Designing a nanobody against MarR

The target is the multiple antibiotic resistance protein MarR from Candidatus Venteria ishoeyi.

Target sequence: MIVHIMHTGHLLDNKVSTMLKEFAITHVQFNILKVLEAAHPEPLSVGEIKHGVLFSNSDVTRIIDRLVNKKLVERELCPNNRRKMDIKMSSDGFELLKRIAPKLTETFDDYYERNISDKDAQNIISLLKKIKG

Starting nanobody, numbered sequentially along the chain: QVQLQESGGGLVQAGGSLRLSCAASGRIINLIQMGWYRQAPGKERELVATIGAYGITIYADSVRGRFTIARDNAKNTVYLQMNSLNPEDTAVYYCNAELLDPSGYGSNDYWGQGTQVTVSS

Every structure and binding outcome here comes from computation, and none is measured.

Trial 1. The mutant carrying Ser107 to Gly and Asp109 to Gln, both in CDR3, is predicted to be roughly affinity-neutral. Ser107 only grazes the target's Lys129, and glycine makes no lasting contact. Neutral Gln109 gives up the aspartate's salt bridge to that lysine, and the binder's Glu98 stops packing against it. The bridge seems dispensable here, and the starting design remains the incumbent.

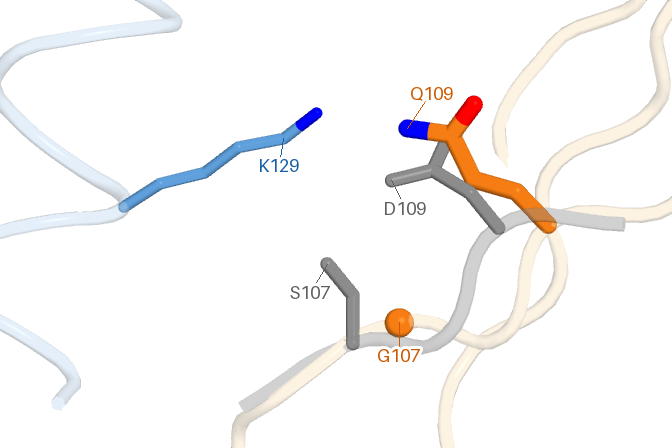
Ser107 to Gly and Asp109 to Gln near target Lys129, with old side chains gray, new ones orange and target residues blue. Throughout, dashed lines are the polar contacts of just the one model drawn; a bond that most other predictions lack is treated as absent in the text.

Trial 2. Grafting Tyr54 to Arg and Ile56 to Leu onto the incumbent's CDR2 greatly loosens its predicted grip. Tyr54 normally hydrogen-bonds to the target's His27 and packs against His27, Phe30 and Leu104, while Ile56 rests on the target's Phe108 and Tyr112. The variant yields no reliable pose. Burying a charge among those residues could be costly, but the two replacements cannot be judged separately.

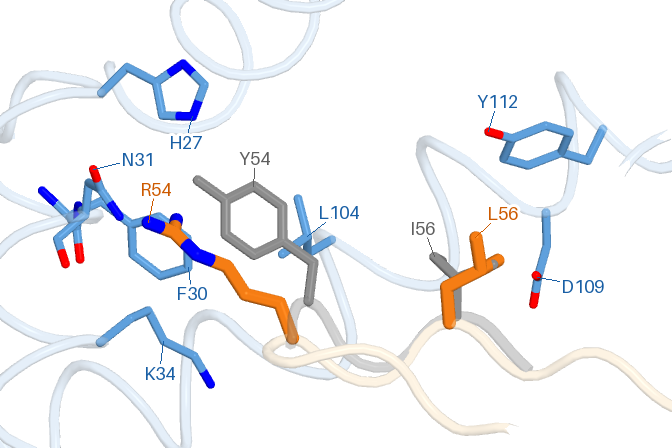
Tyr54 to Arg and Ile56 to Leu, overlaid on the incumbent's pose near target His27, Phe30, Leu104 and Tyr112.

Trial 3. With Tyr54 to Ile alone, the binder is predicted to bind far less tightly. No trustworthy complex emerges, so position 54 matters by itself. Isoleucine is hydrophobic, but it lacks the ring that lies against the target's Phe30 and has no side-chain group to hydrogen-bond with His27.

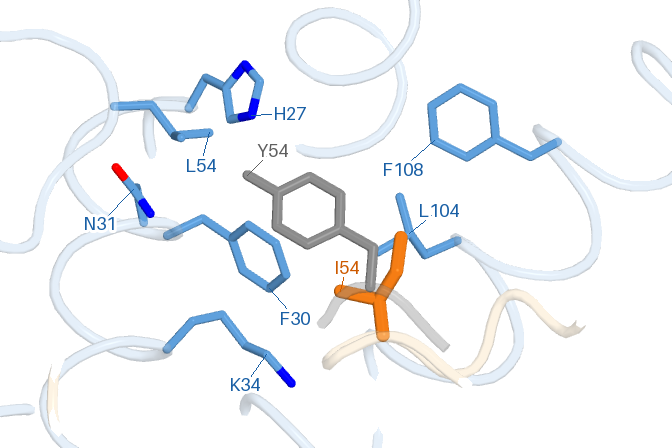
Tyr54 to Ile, overlaid on the incumbent's pose near target His27, Phe30 and Leu104.

Trial 4. Tyr54 to Leu versus the incumbent: much weaker in the model. Again the binder cannot be placed with confidence. Moving the branch point farther from the backbone does not help, which suggests that the target's His27, Phe30 and Leu104 want more than a greasy side chain.

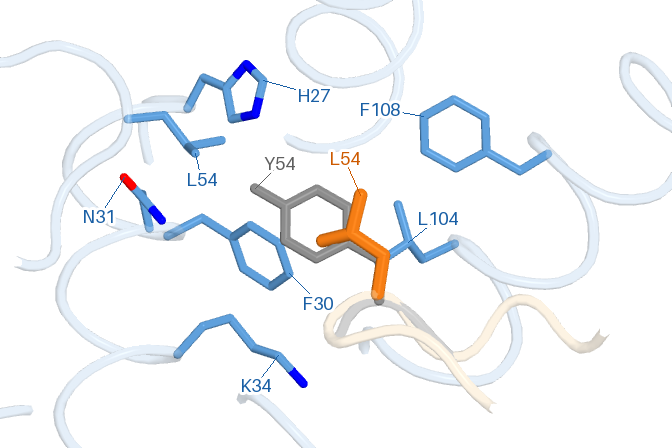
Tyr54 to Leu among target His27, Phe30, Leu54 and Leu104.

Trial 5. The Tyr105 to Arg mutant, in CDR3, is classed as affinity-enhancing by the prediction. Both side chains merely brush the target's C-terminal Lys132 and Gly133, and the binder's Glu98 loses its packing on target Lys129. These contacts do not explain the gain. Arg105 is carried forward in the new incumbent.

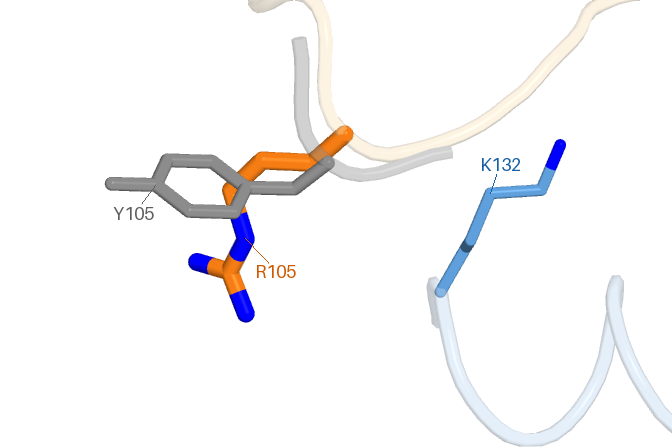
Tyr105 to Arg near target Lys132.

Trial 6. Grafting Ile29 to Leu onto CDR1 leaves the modelled grip about unchanged. Leucine keeps isoleucine's packing on the target's Leu44 but loses that on Glu48. Elsewhere, the binder's Glu98 regains its packing on target Lys129, while binder Ala53 and Asn73 lose hydrogen bonds to target Lys34 and Glu37. A similarly sized hydrophobic residue seems acceptable, but Ile29 stays.

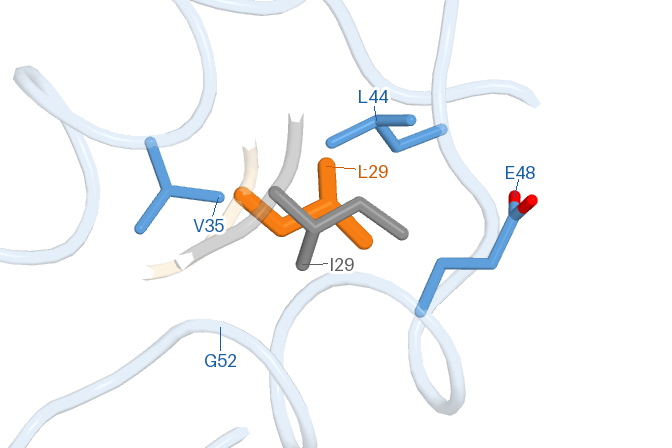
Ile29 to Leu beside target Val35, Leu44, Glu48 and Gly52.

Trial 7. With Gly26 to Thr in CDR1, the binder is expected to bind more tightly. Glycine only skims the target's Glu42, and threonine has no consistent contact, but the pose shifts. The binder's Arg27 and Ile29 now pack on target Ala39, and Tyr54 on target Lys34. In exchange, binder Ile28 leaves target Ala38, Ile58 leaves target Gln122, and the Ala53 backbone has no hydrogen bond to target Lys34. Threonine restricts the backbone more than glycine, so it may act indirectly through loop shape. Thr26 joins the incumbent.

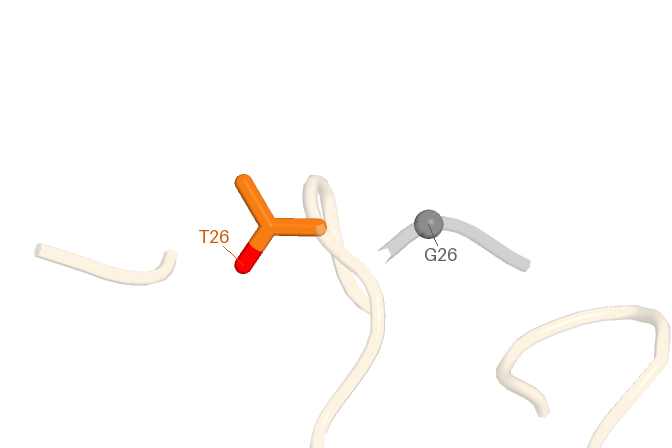
Gly26 to Thr, with no target residue near enough to be drawn.

Trial 8. Tyr54 to Asn plus Tyr59 to Leu, both in CDR2, against the incumbent: far weaker predicted binding. The variant has no dependable pose. Tyr59 hardly meets the target's Asp118, whereas Tyr54 now nestles among target His27, Phe30, Asn31, Lys34, Leu54 and Leu104. Asparagine can hydrogen-bond but is probably too small to fill that space, though a contribution from Leu59 cannot be excluded.

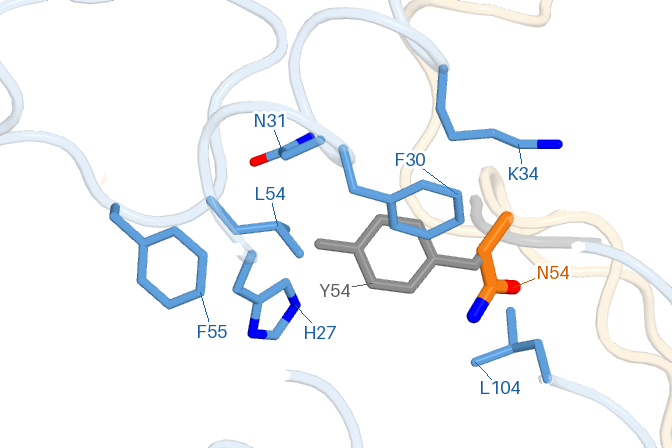
Tyr54 to Asn, overlaid on the incumbent's pose near target His27, Phe30, Asn31 and Lys34.

Trial 9. The mutant combining Ile58 to Arg in CDR2 with Glu98 to Asp in CDR3 is predicted to be affinity-enhancing. In the incumbent, Ile58 has only a glancing contact with the target's Tyr112. The longer arginine hydrogen-bonds to the backbone of target Ile116 and Ser117, forms a salt bridge with Asp118 and packs on Ala121. Asp98 keeps the glutamate's packing on target Lys129 and its salt bridge to Lys132. The new contacts point toward Arg58, but neither replacement is tested alone. Both enter the incumbent.

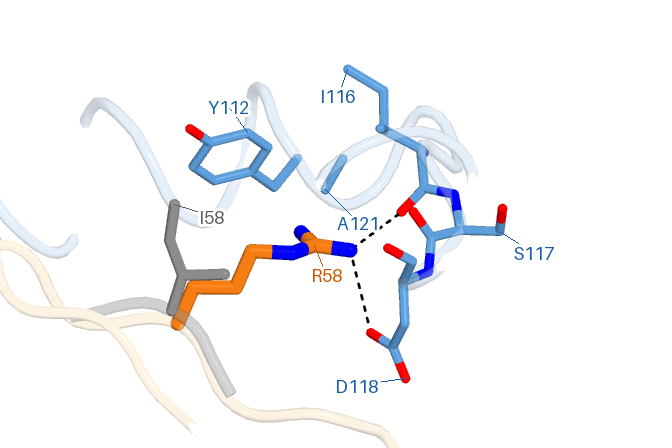
Ile58 to Arg beside target Tyr112, Ile116, Ser117, Asp118 and Ala121.

Trial 10. Grafting Asn30 to Met in CDR1 and Ile56 to Val in CDR2 onto the incumbent loosens its computed grip. Asn30 sits lightly by the target's His51 and Gly52, and methionine packs on His51. Valine keeps isoleucine's partners, target Leu104 and Phe108, with one carbon fewer. Poorer filling of that hydrophobic patch is plausible, but the contacts show no clear cause and either replacement could be responsible.

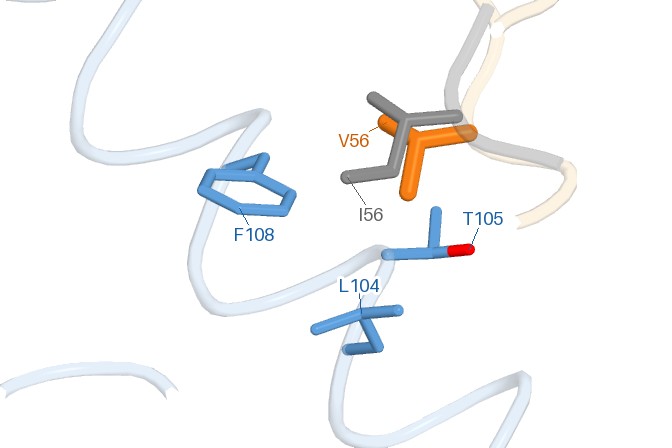
Ile56 to Val near target Leu104, Thr105 and Phe108.

Trial 11. With Asn96 to Asp in CDR3, the binder appears in the model to bind about as tightly. A hydrogen bond to the target's Lys129 becomes a salt bridge, while the binder's Ser107 loses its hydrogen bond to target Lys132. With binder Asp98 already next to Lys129, another negative charge may add little. Asn96 is retained.

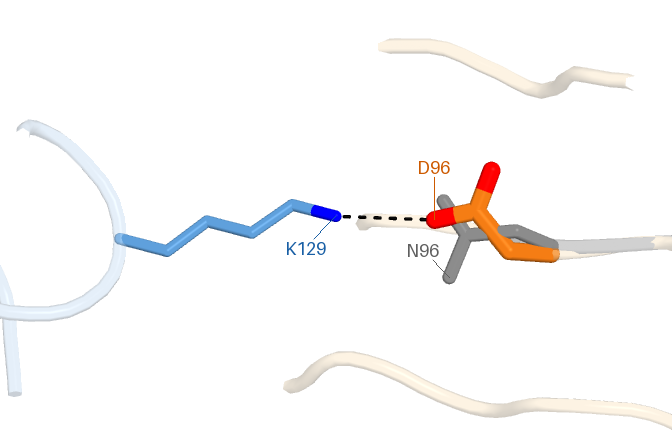
Asn96 to Asp beside target Lys129.

Trial 12. Arg58 to Tyr versus the incumbent: roughly equivalent in predicted affinity. Tyrosine gives up the salt bridge and the backbone hydrogen bonds, but it packs on the target's Tyr112 and Ala121 and hydrogen-bonds to Asp118. Positive charge therefore looks optional, and a large side chain with a polar tip may be enough. The incumbent keeps Arg58.

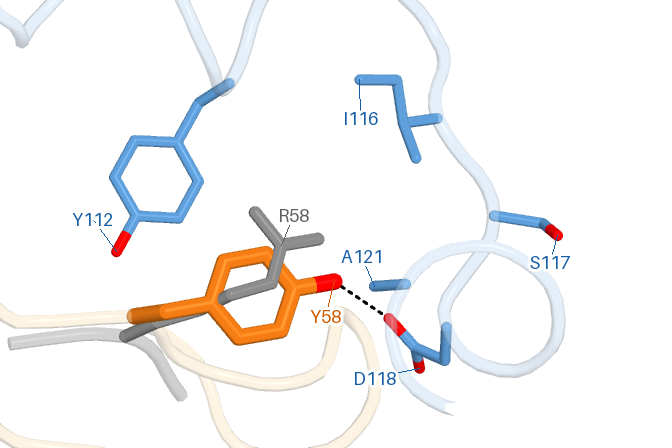
Arg58 to Tyr among target Tyr112, Ile116, Ser117, Asp118 and Ala121.

Trial 13. The Tyr54 to Lys mutant is predicted to be strongly affinity-reducing. No convincing pose is found. Lysine has length and can donate hydrogen bonds, but it offers no flat face to the target's His27 and Phe30, and its charge would sit near target Lys34. Since uncharged isoleucine and leucine fare badly too, loss of the tyrosine itself is the likelier common cause.

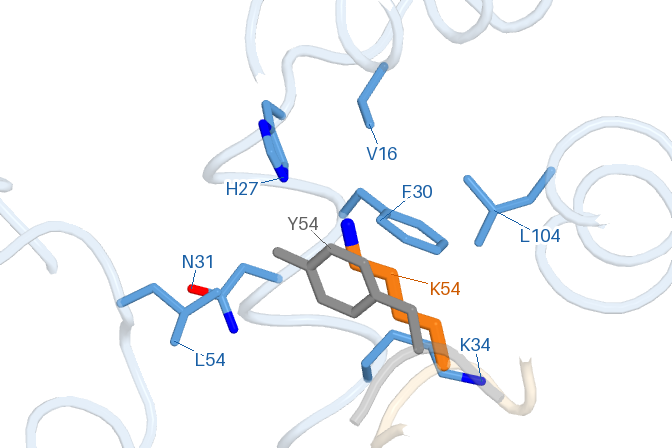
Lysine in place of Tyr54, overlaid on the incumbent's pose near target His27, Phe30, Lys34 and Leu104.

Trial 14. Grafting Asn30 to Trp and Tyr54 to Gly onto the incumbent sharply loosens its modelled grip. The complex cannot be modelled reliably. Glycine removes the whole side chain that engages the target's His27, Phe30 and their neighbors, which could well suffice. That leaves it unknown whether tryptophan could improve on the light contact of Asn30 with target His51 and Gly52.

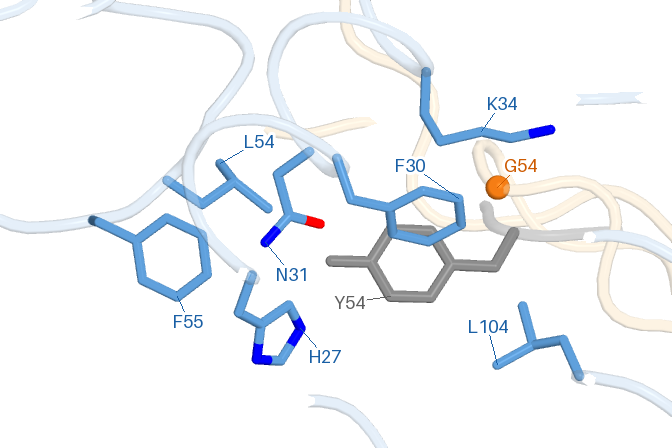
Tyr54 to Gly near target His27, Phe30, Leu54 and Leu104.

Trial 15. With Ile29 to Gly, the binder is predicted to bind less tightly. Isoleucine packs against the target's Ala38, Ala39, Leu44 and Glu48, whereas glycine only comes close to Val35 and Gly52. The binder's Asp98 and Ser107 also lose their bonds to target Lys132. Given that leucine is tolerated, this position appears to need hydrophobic bulk.

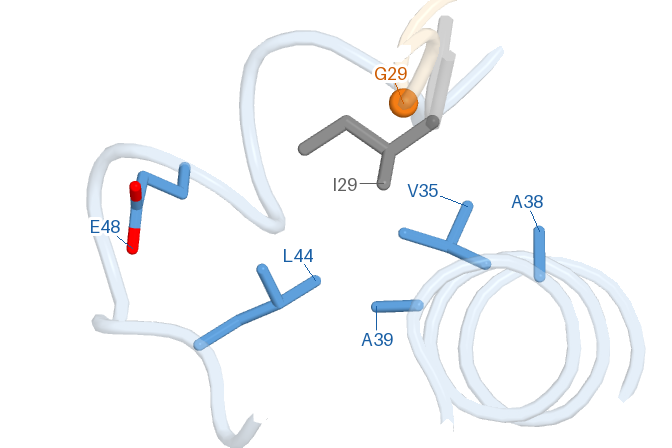
Ile29 to Gly beside target Val35, Ala38, Ala39, Leu44 and Glu48.

Trial 16. Ala53 to Gln in CDR2 against the incumbent: about equal by prediction. Alanine just reaches the target's Lys34, while glutamine hydrogen-bonds to target Asn31 and the backbone of target Gly52. The binder's Pro102 meanwhile loses its packing on target His51. New hydrogen bonds often do little more than replace those to water, which may apply here. Ala53 stays.

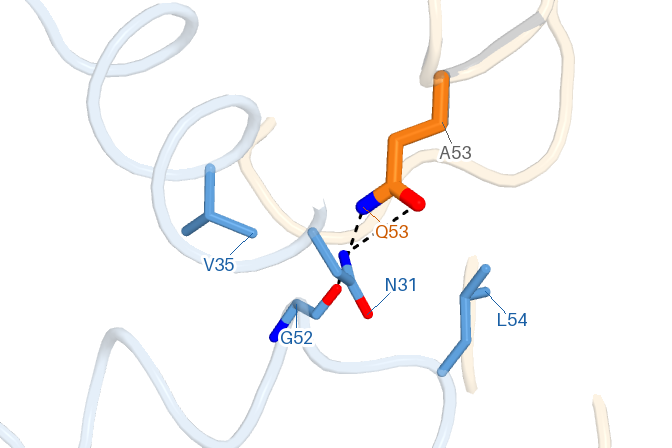
Ala53 to Gln near target Asn31, Val35, Gly52 and Leu54.

Trial 17. The mutant with Arg27 to Met in CDR1 and Ala53 to Arg in CDR2 is computed to be strongly affinity-reducing. Methionine packs on the target's Ala39, Glu42 and Leu44 but forfeits arginine's salt bridge to Glu48. Arg53 bonds to the same partners as Gln53 and also packs on target Leu54. The binder's Tyr54 trades packing on target Asn31 for a hydrogen bond, and framework Arg45 and Leu47 lose backbone hydrogen bonds to target Gln122. The lost salt bridge, a bulky cation beside Tyr54, or both could be responsible.

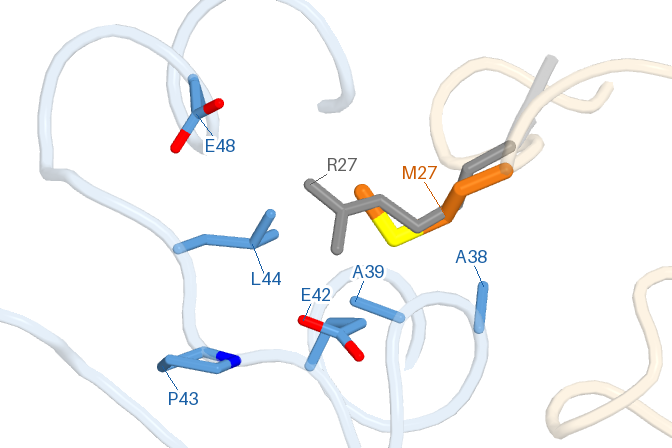
Arg27 to Met near target Ala39, Glu42, Leu44 and Glu48.

The best design overall is the incumbent from trial 9, carrying Gly26 to Thr, Ile58 to Arg, Glu98 to Asp and Tyr105 to Arg. It is predicted to bind far better than the starting nanobody, with a confidently modelled interface.

Final sequence: QVQLQESGGGLVQAGGSLRLSCAASTRIINLIQMGWYRQAPGKERELVATIGAYGITRYADSVRGRFTIARDNAKNTVYLQMNSLNPEDTAVYYCNADLLDPSGRGSNDYWGQGTQVTVSS

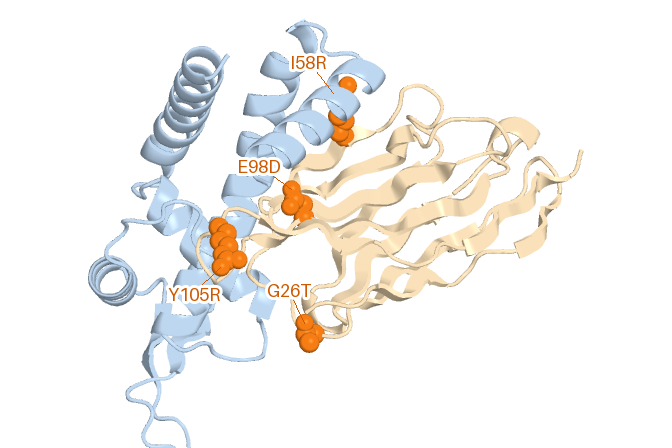
The whole final complex, with the target pale blue, the binder pale orange and side chains that differ from the start as orange spheres.

Above all, the predictions favor tyrosine at binder position 54, packed among the target's His27, Phe30, Asn31, Lys34, Leu54 and Leu104 and hydrogen-bonded to His27. Every variant without it loses a reliable pose, although other aromatics are untested. Around it, they favor isoleucine at 56 against target Leu104 and Phe108, isoleucine or leucine at 29 against target Leu44, and arginine or tyrosine at 58 reaching target Asp118 and Ala121.

The favored design also pairs Arg27 with target Glu48, sets its framework against target Gln122, and presents polar and acidic CDR3 residues, including Asp98, to target Lys129 and Lys132. Thr26 and Arg105 both improve predicted binding with little direct contact.

The predictions argue against replacing Tyr54 with aliphatic, small or basic residues, removing the side chain at 29, and combining Met30 with Val56 or Met27 with Arg53. An extra hydrogen bond or salt bridge, as at binder positions 53 and 96, does not by itself promise tighter predicted binding.